Substitutions in a nanobody against a DUF2442 protein

Our target is a DUF2442 domain-containing protein from Alphaproteobacteria, possibly just one domain of it. The site is built mostly from helices and loops, with hydrophobic side chains lying among charged ones.

Here is the target: MIKVLDVQPAGSHKLRLTFSDGSRGVADLSDLLARGGTMVEPLRDPDYFARVFLEAGAPTWPNGFDLAPWALHDRLKRSGALEAAGHPA

Here is the starting nanobody, our binder: DVQLVESGGGLVQPGGSLRLSCAASGRTFSDYLMGWFRQAPGKEREFVVAILGSGSTQDAVSLEGRFTISRDNAKNTVYLQINSLRPEDTAVYYCASRYGLFSIRHFLRGDDAYWGQGTLVTVSS

Modelled complex:
Amino acid sequence: MIKVLDVQPAGSHKLRLTFSDGSRGVADLSDLLARGGTMVEPLRDPDYFARVFLEAGAPTWPNGFDLAPWALHDRLKRSGALEAAGHPA
Amino acid sequence: DVQLVESGGGLVQPGGSLRLSCAASGRTFSDYLMGWFRQAPGKEREFVVAILGSGSTQDAVSLEGRFTISRDNAKNTVYLQINSLRPEDTAVYYCASRYGLFSIRHFLRGDDAYWGQGTLVTVSS
């Protein structure tokens, strides 16, 4: 099961992620924010967005909103934005 | 504004197989995670399997791979193939949908999830 081992805000609603299989990438969440929703609205504030942390291997915010690691990994892989740990850059 | 309609439930014998369908209408189907949950009598609703718009899947480990999900984005339809049916698989099976980055935990707490009305699967013993 894919988990996130490290998450860092990367500006402009992006997250820098390291996954349990050693892969890495930067996820752009602008489409999530454009879609909206009660749990998502606080993420528009840059200071709140930066309060992301890991809970049970998932990027999580203080209001309990979290993102699916396997869906993040899949998105990055299919967009060509996922860098595998075992491959030269 | 997404409507989900399940079909294909019924009475089956132990060891048999069954295929459930979920027809979706509304917004762009490919942007949504689709999933199956089930609720046995007197039990809480539990996760069975989910599929992303990309075709990537995740299943509940306890179900030992007997449940296979697939999707046809052109028909806005999701399928659940259930093999080697057991009496404990008797439940109402629900199709569910949510935006694709949201966690499985959000489904069960689900302010932003869409649910079908369910289809009953009975495994006679």

Every structure and outcome here is a computed prediction, untested by experiment. Numbering runs sequentially along each chain, without an antibody scheme. Each mutant is compared with the parent sequence, the best design up to that point.

We begin with L108F, at a binder CDR3 leucine that has no lasting hold on the target. Our calculations indicate that it is neutral toward complex formation. The phenylalanine stays clear of the target too, and the parent is unchanged.

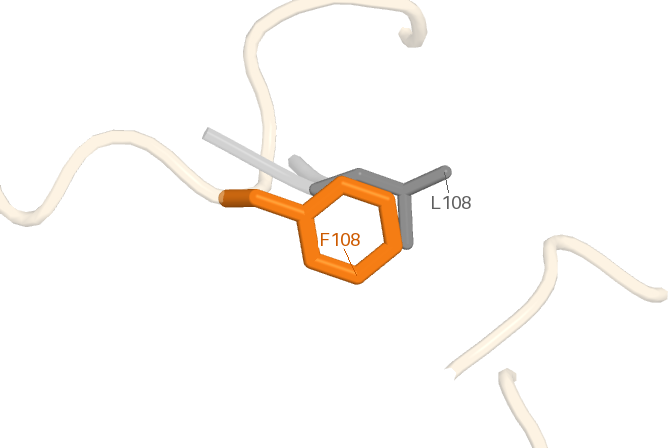
L108F, with no target residue close enough to draw; in close-ups, old side chains are gray, new ones orange and target residues blue. Only one of the repeated predictions is pictured each time, with dashes for its possible hydrogen bonds; the text counts only contacts that most of the models share.

Next is D31E, in the binder's CDR1, where the aspartate makes no consistent contact. If it goes ahead, we predict that the parent is merely matched. The longer acid finds no partner either, so we leave it behind.

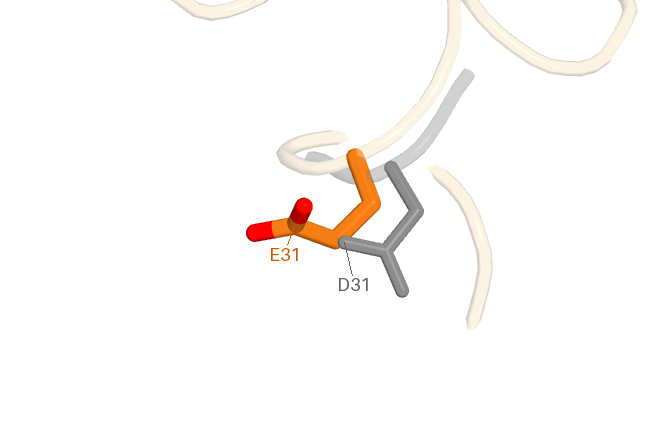
D31E, with no target residue near enough to show.

L101V shortens a CDR3 leucine that rests against target A71, L72 and R75 and shares a backbone hydrogen bond with A68. Were the binder to take it on, we would expect no real change in binding. Valine gives up A71 but keeps the rest, while binder H106 and D111 gain hydrogen bonds to target G64 and T38. These changes may balance, and the parent stands.

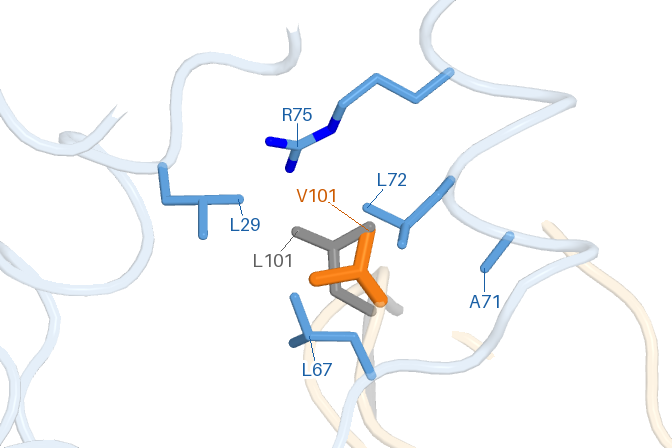
L101V among target L29, L67, A71, L72 and R75.

Now take R98Q/Y99F, both in CDR3. Binder R98 has no regular partner, while Y99 hydrogen-bonds to target D31 and lies against L32 and R35. In the model, the pair makes the binder stickier, and it becomes the parent sequence. Q98 stays off the target, and F99 loses the hydrogen bond but touches the same residues. Binder H106 and D111 pick up target M39 and T38. The ring may matter more than its hydroxyl, though we cannot credit either substitution alone.

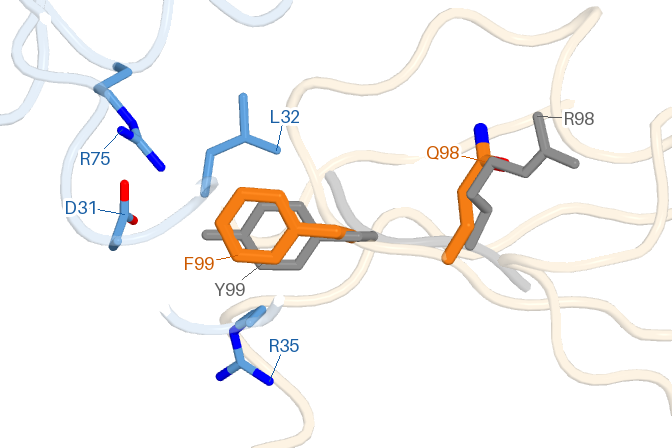
R98Q/Y99F with target D31, L32, R35 and R75.

Y32K/Q58I changes a CDR1 tyrosine that grazes target R35 and a CDR2 glutamine that touches target M1 and W70, hydrogen-bonding to the latter. Honestly, this mutant looks like a big step backward in the predictions, and we drop it. No reliable complex emerges. Isoleucine cannot make that hydrogen bond, and lysine could repel R35, but either change might be responsible.

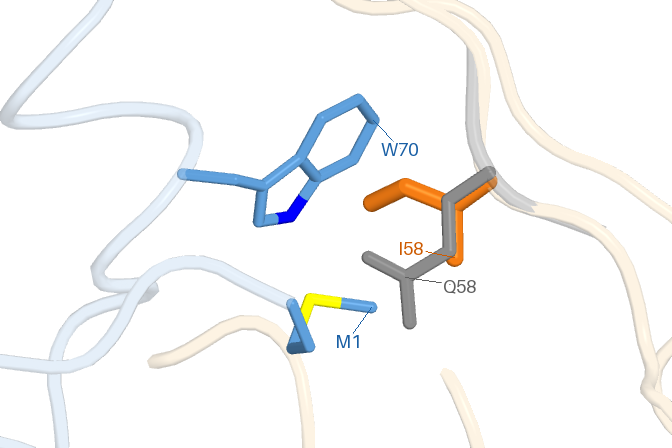
Q58I overlaid on the parent's pose, beside target M1 and W70.

Then comes S54G/R105L. Binder S54, in CDR2, hydrogen-bonds to target D74 and touches R78, while R105, in CDR3, forms a salt bridge with target D66. The pair seems to hurt predicted binding and is set aside. Glycine only brushes R78, and leucine loses touch with the target. Both acids lose a polar partner, and either loss could explain the result.

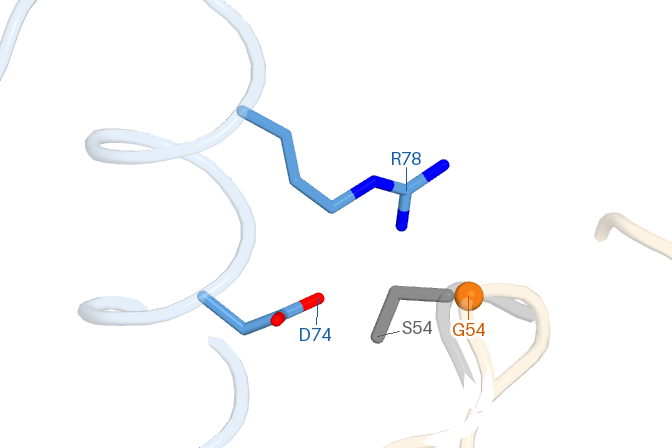
S54G beside target D74 and R78.

S103F replaces a CDR3 serine that also hydrogen-bonds to target D66. Our calculations indicate that it disfavors complex formation, so the serine stays. The ring spreads over target A58 and D66 through P69, with a backbone hydrogen bond to D66, but binder Q58 and D111 lose their hydrogen bonds. Extra bulk apparently does not compensate for a small hydroxyl beside an acid.

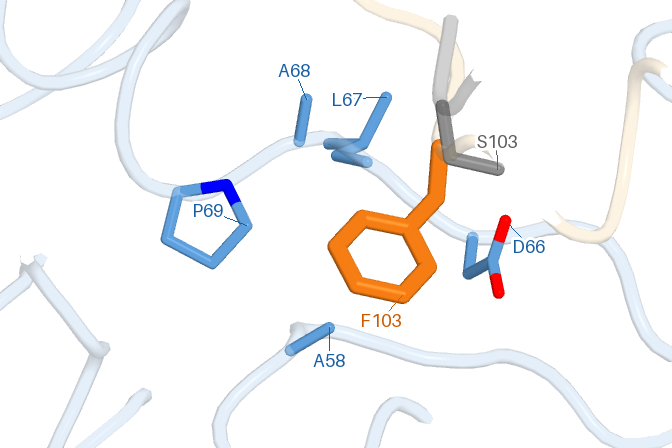
S103F with target A58, D66, L67, A68 and P69.

L101S returns to the leucine against target A71, L72 and R75. If it goes ahead, we predict that the parent remains by far the better binder. The mutant has no dependable docking, probably because a small polar side chain leaves this hydrophobic patch poorly covered.

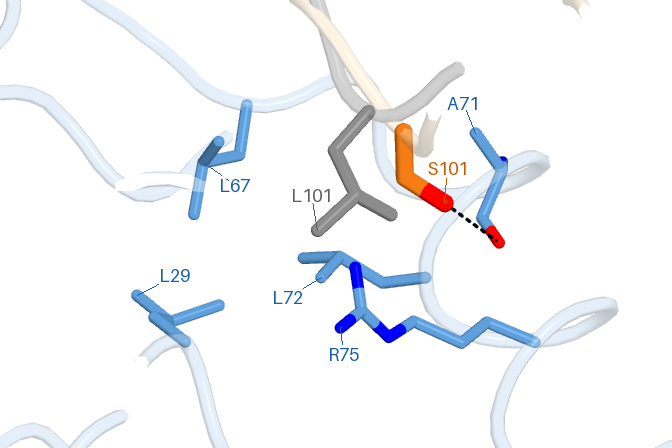
L101S among target L29, L67, A71, L72 and R75.

We revisit L108F with R98Q/Y99F in place, the leucine still clear of the target. Were the binder to take it on, we would expect an improvement in binding, so it joins the parent sequence. F108 makes no lasting contact itself, but binder A50 now meets target W70, and L101 reaches target L32. It may act through the shape of CDR3, though the contacts do not explain why it helps only now.

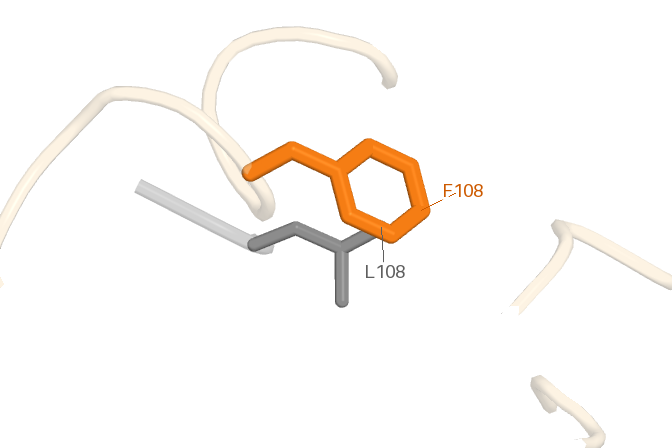
L108F, with no target residue within drawing range.

Consider S54N/F102L. Binder S54 engages target D74 and R78, and F102, in CDR3, sits against target L32, V40 and F65. In the model, the pair makes the binder far less sticky, and we discard it. Asparagine merely skims target W70 and D74, and binder S56 also loses its hydrogen bond to D74. Leucine retains only F65, so both regions appear disturbed.

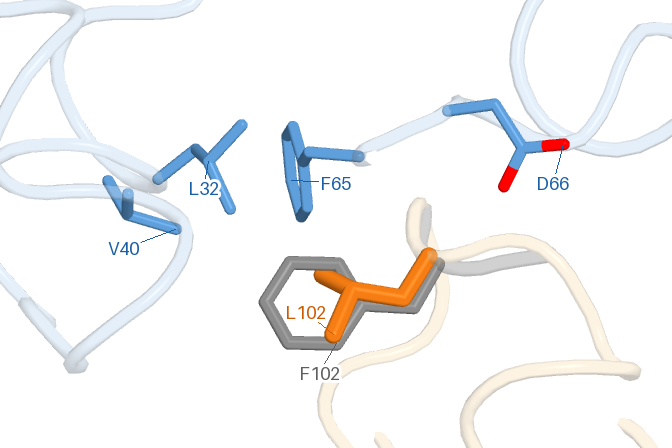
F102L with target L32, V40, F65 and D66.

R105F replaces the binder arginine paired with target D66. Frankly, the prediction looks like a large step backward, and the arginine stays. The ring hardly reaches D66 and cannot offset its charge. Together with the mutant carrying R105L, this suggests that the salt bridge matters.

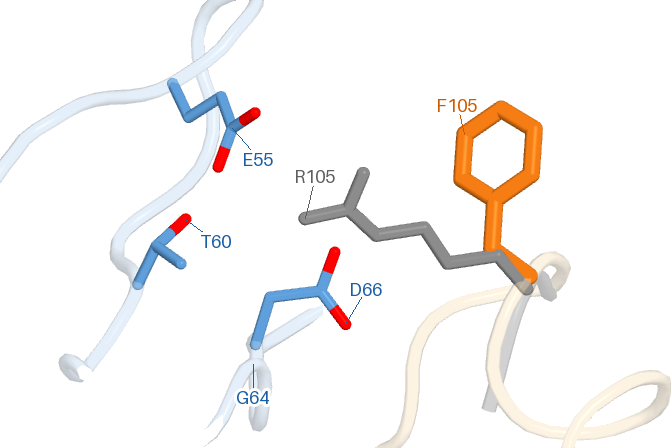
R105F with target E55, T60, G64 and D66.

Now we take F102L alone, at the ring touching target L32, V40 and F65. It seems to hurt predicted binding, and is not kept. Leucine again holds only F65, presumably too small to span the patch, and new hydrogen bonds from binder H106 to target D66 do not make up the difference. The loss is milder than with S54N/F102L, suggesting that S54N does harm of its own there.

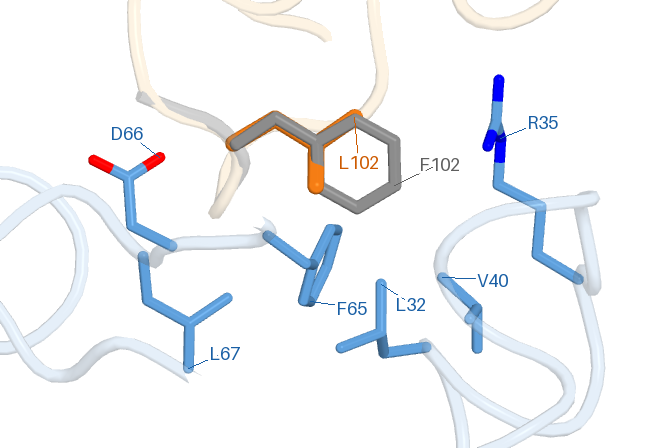
F102L with target L32, R35, V40, F65, D66 and L67.

S103M changes the binder serine that hydrogen-bonds to target D66. Our calculations indicate that it disfavors complex formation, leaving the parent in place. Methionine touches target D66, L67 and A68 without that bond, while binder L101 and F102 lose target L32 and V40, respectively. As with phenylalanine, a large nonpolar group seems to unsettle other contacts.

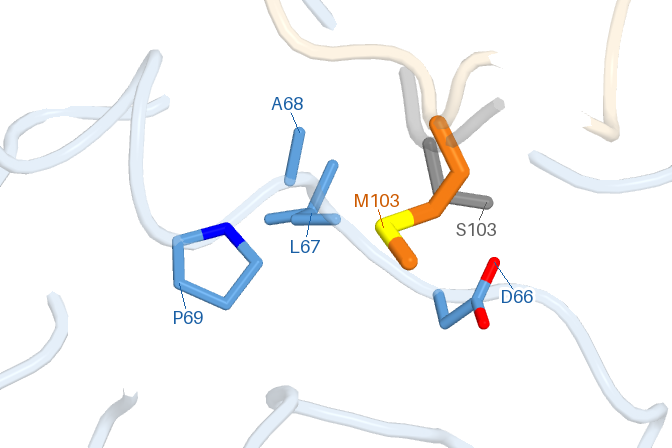
S103M with target D66, L67, A68 and P69.

L52F enlarges a CDR2 leucine nestled against target W70, A71 and D74. If it goes ahead, we predict that the parent wins by a wide margin. The complex can no longer be modelled with confidence, perhaps because the rigid ring does not fit against this helix.

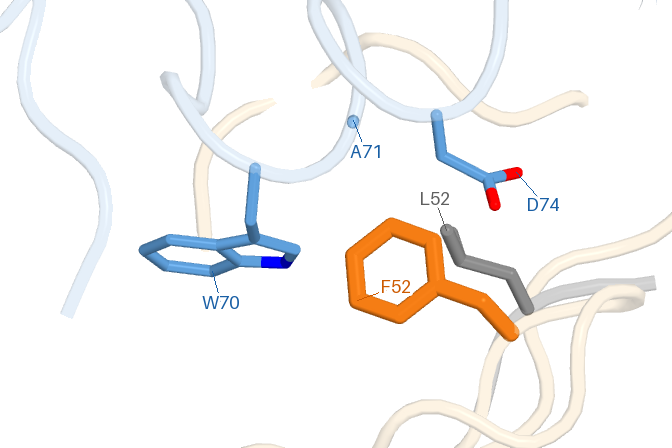
L52F beside target W70, A71 and D74.

F99I replaces the binder ring lying against target L32 and R35. Were the binder to take it on, we would expect a large loss of binding, so F99 stays. Isoleucine keeps only R35, and binder L101 also loses L32. A flat ring, whether tyrosine or phenylalanine, probably covers this surface better than a branched chain.

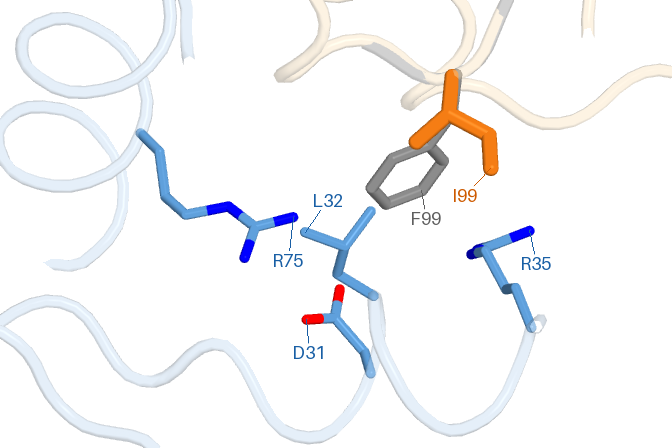
F99I with target D31, L32, R35 and R75.

We return to L101V, where the leucine now touches target L32 as well as A71, L72 and R75. In the model, it makes the binder stickier, and it enters the parent sequence. Valine keeps L72, R75 and the backbone bond to A68, while binder D111 settles against target T38 and hydrogen-bonds to its backbone. A shorter hydrophobe may let the loop seat better, but its earlier neutrality suggests that this depends on the surrounding sequence.

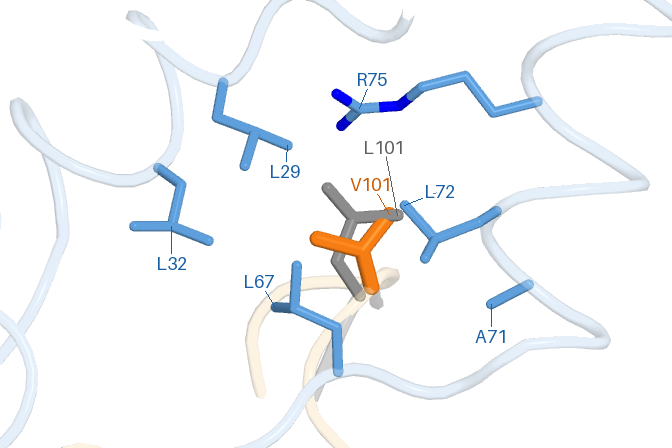
L101V among target L29, L32, L67, A71, L72 and R75.

V101T alters that valine, which rests on target L72 and R75. Honestly, the prediction looks like a big step backward, and we keep valine. No trustworthy complex is found. Threonine has nearly the same shape, with a hydroxyl in place of a methyl, so polarity is the likely problem, as with serine.

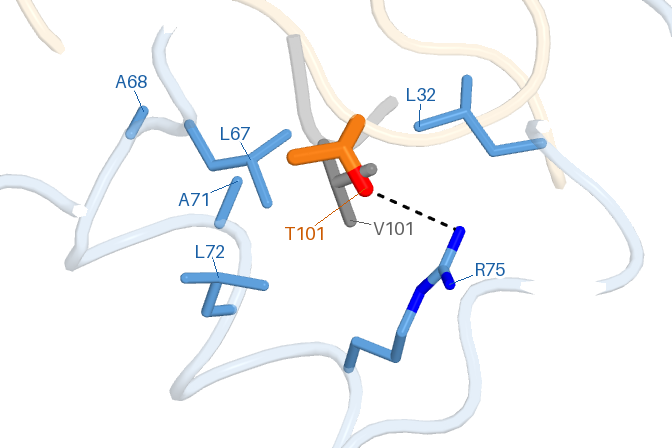
V101T among target L32, L67, A68, A71, L72 and R75.

The best design overall carries R98Q/Y99F/L101V/L108F. It is predicted to bind far better than the start, with a confidently modelled interface.

Here is its sequence: DVQLVESGGGLVQPGGSLRLSCAASGRTFSDYLMGWFRQAPGKEREFVVAILGSGSTQDAVSLEGRFTISRDNAKNTVYLQINSLRPEDTAVYYCASQFGVFSIRHFFRGDDAYWGQGTLVTVSS

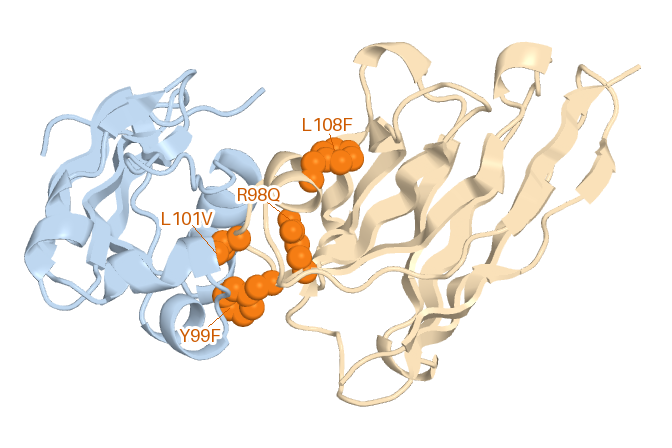
The final complex, with the target pale blue, the binder pale orange and side chains that differ from the start as orange spheres.

So what does this target want? The predictions favor a hydrophobic center in the binder's CDR3: an aromatic ring at 99 against target L32 and R35, a compact hydrophobe such as valine at 101 against L72 and R75, and phenylalanine at 102 across L32, V40 and F65. Beside it, they favor a small hydrogen-bonding serine at 103 and a positive arginine at 105, both facing target D66.

In CDR2, they favor keeping L52, S54, S56 and Q58 around target W70 and D74, with the evidence clearest for L52. Binder F108 appears to help indirectly, in the right background. The changes they steer us away from are polar side chains at 101, aliphatic replacements for the rings at 99 and 102, bulk at 52 or 103, and loss of the charge at 105.